Antibody recognition of the RNA polymerase alpha chain C-terminal domain

An arginine, with a charged tip on a long, flexible stem, projects from a largely helical site on the C-terminal domain of the RNA polymerase alpha chain from bacterium A37T11. The binder is an antibody Fv, numbered sequentially along each chain. All structures and outcomes described here are computed, and none is measured.

Target: MEYTEDFLHQPFKELGFSKEFCAVTEHLGYFTLADLLKQTPEYLSTLPGFDRRLKLEYISYLQQKGVSHYLD

Starting antibody: VH: EVQLQQSGAELVRPGALVKLSCKASGFSLTDYDVHWVKQRPEQGLEWIGWIRPDLGSTIYDPRFRGKASITADTSSNTAYLQLSSLTSEDAAVYYCATDDIEYDVAFAYWGQGTTLTVSA VL: DIQMTQSPSSLFASLGGKVTITCKASQDINNELAWFQHKPGKGPRLLIHYATTLQPGIPSRFSGSGSGRDYSFSISNLEPEDIATYYCLQEEDLFTFGGGTKLEIK

Co-folded model of the target and the binder:
Amino acid sequence: MEYTEDFLHQPFKELGFSKEFCAVTEHLGYFTLADLLKQTPEYLSTLPGFDRRLKLEYISYLQQKGVSHYLD
Amino acid sequence: EVQLQQSGAELVRPGALVKLSCKASGFSLTDYDVHWVKQRPEQGLEWIGWIRPDLGSTIYDPRFRGKASITADTSSNTAYLQLSSLTSEDAAVYYCATDDIEYDVAFAYWGQGTTLTVSA
Amino acid sequence: DIQMTQSPSSLFASLGGKVTITCKASQDINNELAWFQHKPGKGPRLLIHYATTLQPGIPSRFSGSGSGRDYSFSISNLEPEDIATYYCLQEEDLFTFGGGTKLEIK
Repeated sequence: MEYTEDFLHQPFKELGFSKEFCAVTEHLGYFTLADLLKQTPEYLSTLPGFDRRLKLEYISYLQQKGVSHYLD
Repeated sequence: EVQLQQSGAELVRPGALVKLSCKASGFSLTDYDVHWVKQRPEQGLEWIGWIRPDLGSTIYDPRFRGKASITADTSSNTAYLQLSSLTSEDAAVYYCATDDIEYDVAFAYWGQGTTLTVSA
Repeated sequence: DIQMTQSPSSLFASLGGKVTITCKASQDINNELAWFQHKPGKGPRLLIHYATTLQPGIPSRFSGSGSGRDYSFSISNLEPEDIATYYCLQEEDLFTFGGGTKLEIK
């Protein structure tokens, strides 16, 4: 699915995600929110270092931007 | 000795606003997530929302959007729940809870609860 | 949204007996389920996390089991202090409490 919102295609650091979030996601090969949205949050939670805190940080950002329905 | 000390009972009028507090001791809120939970006698427990105090990031259950506002002040090691436009449906006991970060266990520690009464 | 159906809503049991409480999720929650004890005037107490793992200091007469959508919680050798309301909580997709089970002992 192609997402039209520009911020979904920007690097995490430019969006204000925590240093831990940026380090873990980029080590796993995810560089933008559009990359993460290709996976379910449940799958992301199985990946090394992507713990509950980072999962909730991710969900919180999507809710704040009004796009959390993309997780459904 | 992780402890969460909640503010005292509140009696408020319909339409008012109230701010409840949850002060942590024995650990720093910068390292812990905080949840708020509502308990009405016949309704059981309801999760209200979550805050990551170091970032200020929040998540709310859809039933509490527009009703609840969760904040934290890391300098005073205190989380807050603000409830607006109070009605009788808001009369409940409110709990704060935190995770155990070392073992990644949610809701590991709970406050004693704050009773909110809404009277005409 | 994940719905949790907890059964039964209330129980009567005898001292020394065994009770079992169930929670059914609307979808697979991958063992992301906790059990709590709640007594009036106190904050809830976490008993079990990740479906089966007892918290430190919780007696072994408390146990959890299950997988997928179907989870069970049991108390054996019931004691008077077990009078409480018990809740499950799913933690897979945000957080949803079950409706609770009020345990009374006769």

That arginine is target R52, initially surrounded by light E32, light E91 and heavy D104. Each variant is built on the running best and compared with it.

1. Heavy D31→S, heavy V105→L and light L94→D are introduced together. The first two positions graze target R53 and R52, respectively, while L94 packs against target I59. Predicted binding is greatly reduced, and no reliable complex emerges. Placing a carboxylate against isoleucine is a plausible cause, but the three effects cannot be separated.

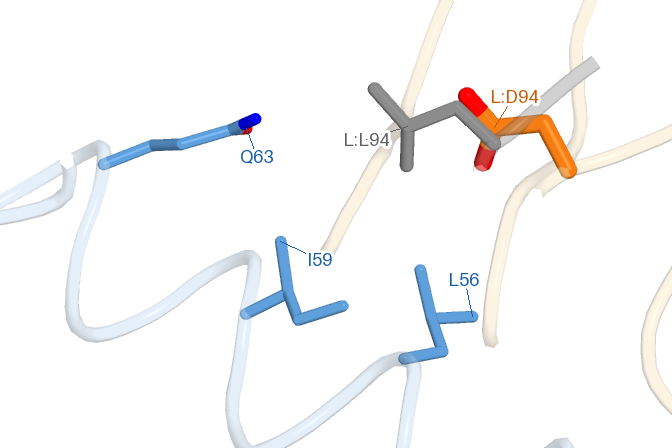
Light L94→D beside target L56, I59 and Q63, with the old side chain gray, the new one orange and target residues blue. In every panel, a dashed line is a polar contact in that particular model; the description keeps to bonds found in a majority of the models.

2. Heavy Y32→G removes a CDR-H1 ring that only brushes target R53. Predicted binding is improved, and this becomes the running best. The glycine is equally peripheral, and neighboring heavy D33 loses its salt bridge to R53, so the contacts do not explain the gain.

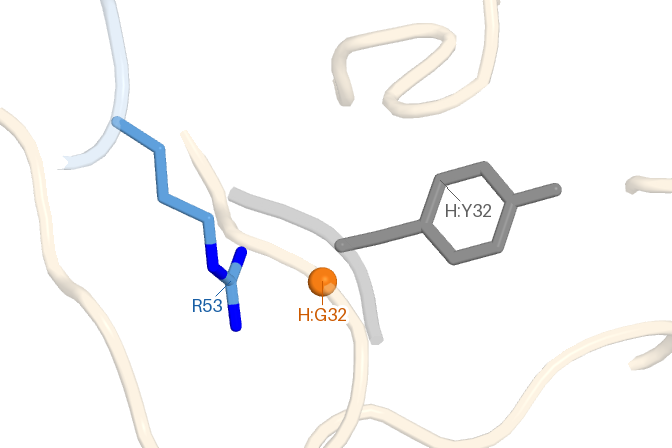
Heavy Y32→G near target R53.

3. This variant combines heavy G32→A, heavy R52→M and light L94→W. G32 skims target R53, heavy R52 lies against that like-charged residue and pairs with target E57, and L94 meets target I59. The combination is expected to hurt badly. Methionine packs on target R53, L56 and E57, and tryptophan spreads over target K55, L56 and I59. Losing the E57 salt bridge or crowding the site may outweigh the added packing.

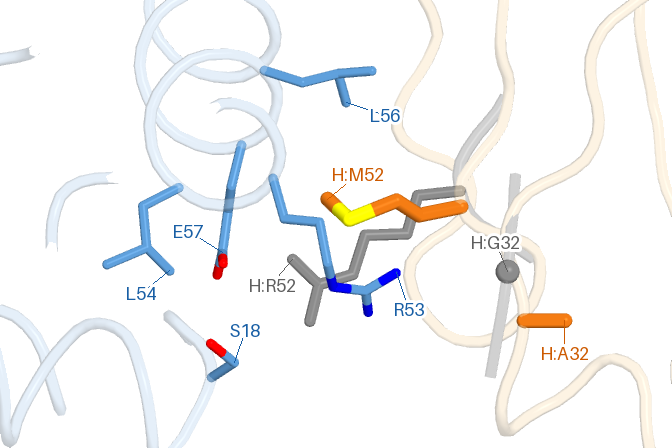
Heavy R52→M and G32→A with target S18, R53, L54, L56 and E57.

4. Heavy D54→S replaces the CDR-H2 aspartate that forms a salt bridge with target R53. The mutation is predicted to be harmful. Serine finds no lasting contact, and the hydrogen bond from heavy T58 to target S60 also disappears. The negative charge probably helps hold this loop against the target.

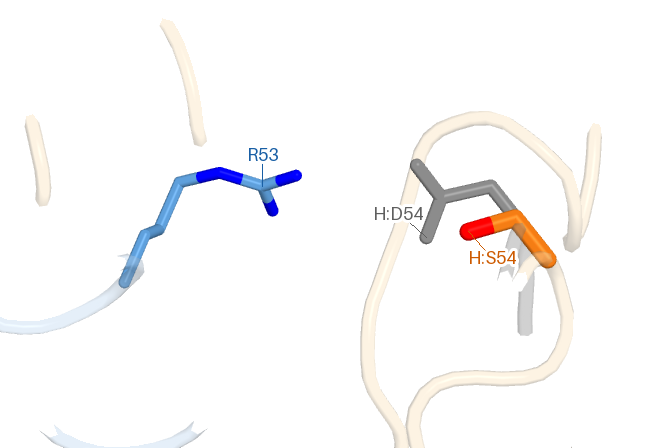
Heavy D54→S beside target R53.

5. Light E92→L alters a CDR-L3 glutamate that presses against like-charged target E42 and makes a backbone hydrogen bond with target K55. The change is expected to help and is carried forward. Leucine keeps both the packing and the bond. Relief of repulsion is the likely benefit in this setting, where the glutamate has no salt bridge to compensate.

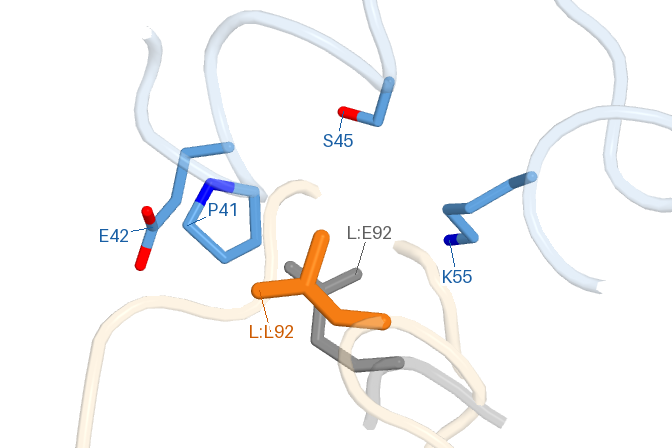
Light E92→L among target P41, E42, S45 and K55.

6. Light E91→Y replaces a glutamate that, in the running best, makes only glancing contact with target K55. Predicted binding is essentially unchanged, and the mutation is set aside. The ring packs on target R52 while heavy A106 stops doing so, perhaps an even exchange.

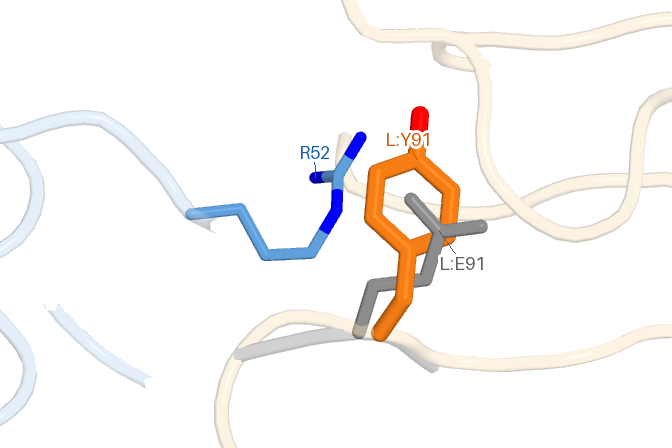
Light E91→Y beside target R52.

7. Light E91→Y returns alongside light L92→E and D93→L. Beforehand, E91 grazes target K55, L92 packs on target E42 and bonds to K55 through the backbone, and D93 has no stable partner. Predicted binding is improved, and all three mutations join heavy G32 in the running best. Y91 packs on target R52 and adds a backbone hydrogen bond to it, E92 now forms a salt bridge with K55, and L93 rests on target P41. Removing two flanking acids may let the remaining glutamate pair productively, though no single mutation can take the credit.

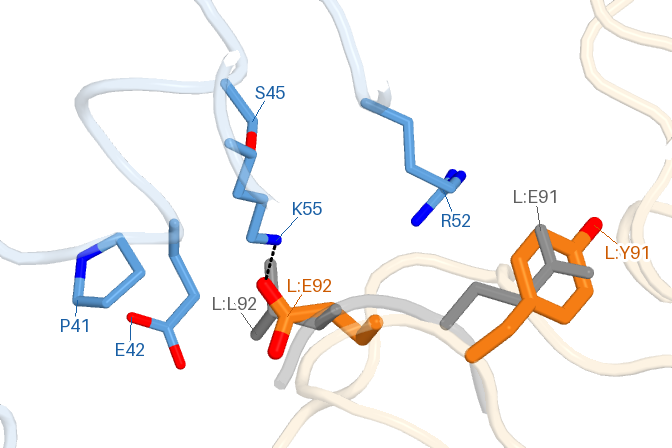
Light L92→E and E91→Y with target P41, E42, S45, R52 and K55.

8. Light E32→F exchanges a CDR-L1 salt bridge partner of target R52 for an aromatic residue. The mutation is predicted to be harmless but brings no gain, so it is not kept. Phenylalanine hardly reaches the arginine. That bridge seems dispensable, possibly because heavy D104 supplies another.

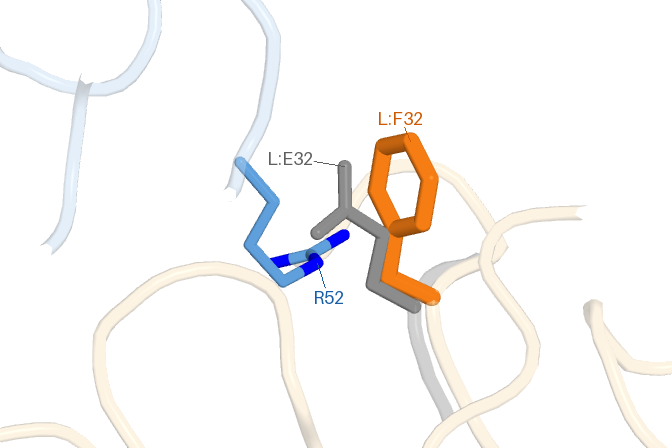
Light E32→F near target R52.

9. Heavy L55→F enlarges a CDR-H2 side chain lying against target S18 and E57. Predicted binding is reduced. Phenylalanine touches the same two residues, so the contacts give no clear reason; a rigid ring may simply fit less well.

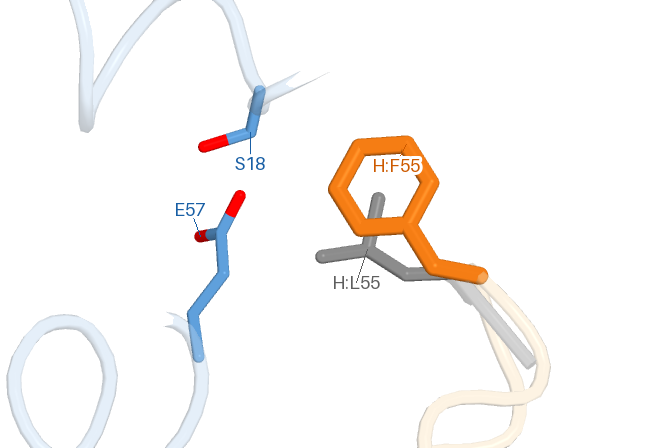
Heavy L55→F against target S18 and E57.

10. Heavy D54→N, S57→K and T58→S all fall in CDR-H2. D54 pairs with target R53, S57 brushes target S60, and T58 makes a backbone hydrogen bond with S60. A large loss of binding is predicted. Lysine gains a hydrogen bond to target Q64, but the D54 bridge and T58 bond vanish, as does the bridge from heavy R52 to target E57. The loop appears to lose several anchors at once.

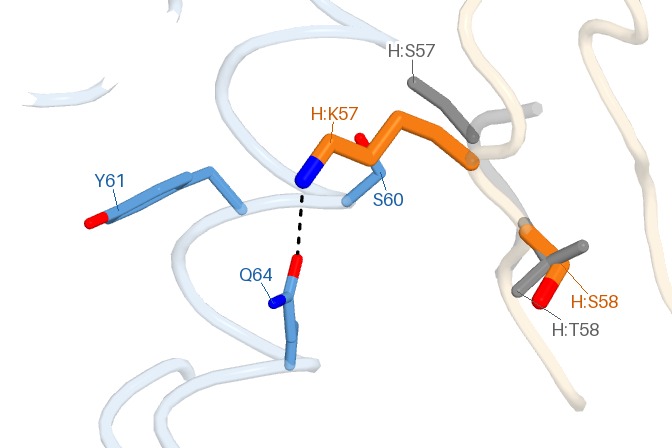
Heavy S57→K and T58→S with target S60, Y61 and Q64.

11. Heavy S28→T and G32→A accompany light E92→L. S28 has no steady contact, G32 skims target R53, and E92 packs on target E42 while bridging to target K55. Together they are expected to hurt. Leucine retains only the backbone bond to K55, and light Q27 loses its hydrogen bond to E42. Unlike in variant 5, this mutation now sacrifices a salt bridge, which may explain the difference, although the heavy mutations could contribute.

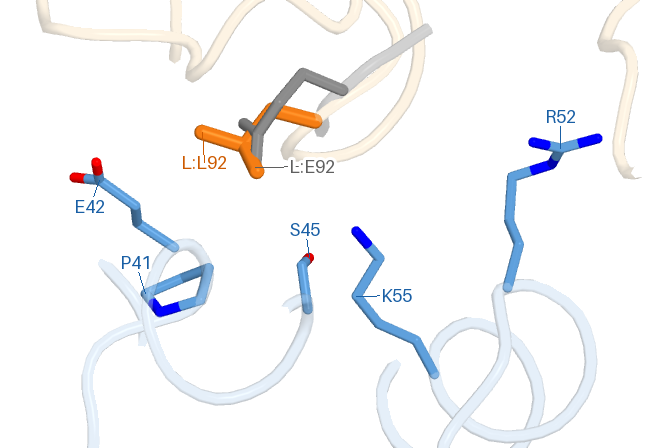
Light E92→L with target P41, E42, S45, R52 and K55.

12. Heavy S57→L and I59→E are combined with light E32→Q. S57 lightly touches target S60, heavy I59 packs across target L56, I59 and S60, and E32 pairs with target R52. Predicted binding is sharply reduced. Leucine reaches target E57, glutamine has no lasting partner, and the new glutamate meets target Q63 instead of the nonpolar patch. Hydrogen bonds to target S60 and Q63 are lost too. Since variant 8 tolerates losing the E32 bridge, suspicion falls on the heavy mutations, particularly the loss of isoleucine.

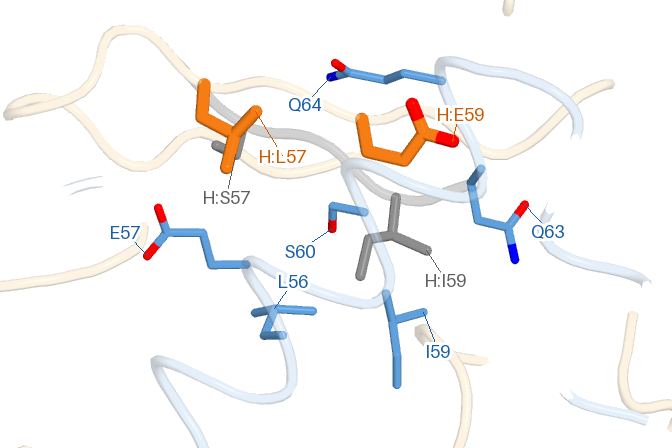
Heavy I59→E and S57→L with target L56, E57, I59, S60, Q63 and Q64.

13. Heavy D31→A removes a CDR-H1 charge at the fringe of target R53. Predicted binding stays about the same, and the running best stands. Alanine remains just as marginal, suggesting that a nearby acid adds little unless it actually pairs with the arginine.

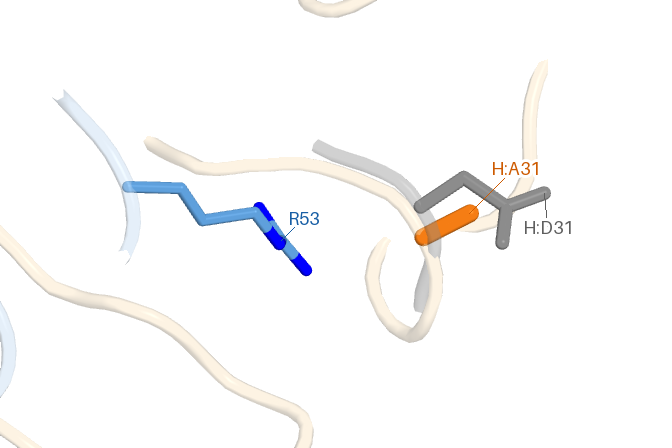
Heavy D31→A near target R53.

14. Heavy T58→S takes a methyl group from the residue making a backbone hydrogen bond with target S60. Even this small mutation is predicted to be harmful. The bond is lost, and serine only grazes target S60 and Q63. Threonine's branched side chain probably holds the backbone in position.

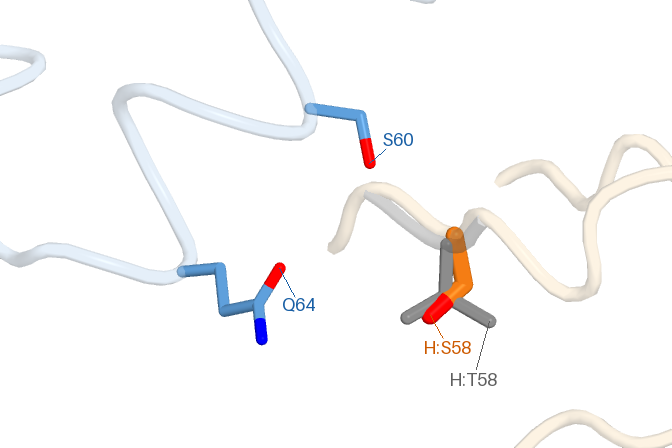
Heavy T58→S near target S60 and Q64.

15. Light E92→Y replaces the glutamate that sits beside target E42 and bridges to target K55. The change is expected to hurt. Tyrosine packs on target E42 and S45, hydrogen-bonds to the E42 backbone and keeps the backbone bond with K55. These contacts apparently fail to repay the lost salt bridge.

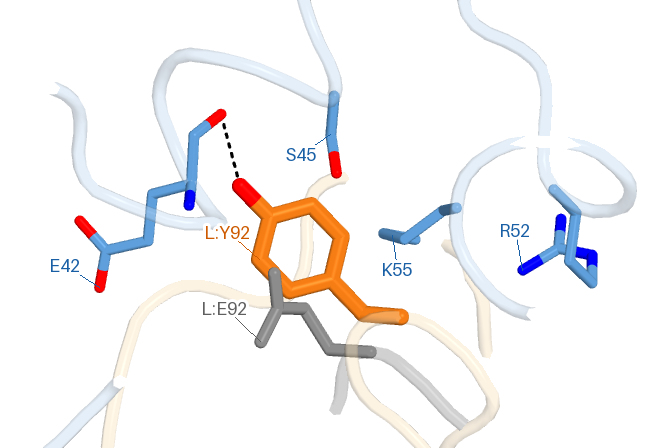
Light E92→Y with target E42, S45, R52 and K55.

The best design overall is variant 7, which differs from the start by heavy Y32→G, light E91→Y and light D93→L. Its predicted binding is greatly improved, and its interface is modelled with confidence.

Final antibody: VH: EVQLQQSGAELVRPGALVKLSCKASGFSLTDGDVHWVKQRPEQGLEWIGWIRPDLGSTIYDPRFRGKASITADTSSNTAYLQLSSLTSEDAAVYYCATDDIEYDVAFAYWGQGTTLTVSA VL: DIQMTQSPSSLFASLGGKVTITCKASQDINNELAWFQHKPGKGPRLLIHYATTLQPGIPSRFSGSGSGRDYSFSISNLEPEDIATYYCLQYELLFTFGGGTKLEIK

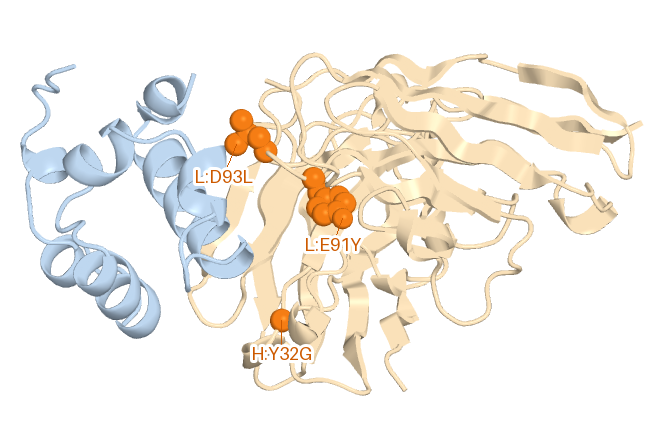
The final complex, with the target pale blue, the antibody pale orange and side chains that differ from the start as orange spheres.

For this target, the predictions favor a nonpolar center bordered by paired charges. Heavy W50 and I59 and light L94 and F95 cover target L56 and I59. In CDR-H2, they favor an acid at heavy 54 for target R53, arginine at heavy 52 for target E57, leucine at heavy 55 and threonine at heavy 58. Glycine is preferred to tyrosine at heavy 32, for unclear reasons.

Target R52 is served by heavy D104 and light Y91, with the light E32 bridge optional. Light Y91, E92 and L93 are favored as a set, engaging target R52, K55 and P41. The things to avoid are an acid beside target E42 that lacks a compensating partner, larger rings at heavy 55 or light 92, and probably any charge against the nonpolar center.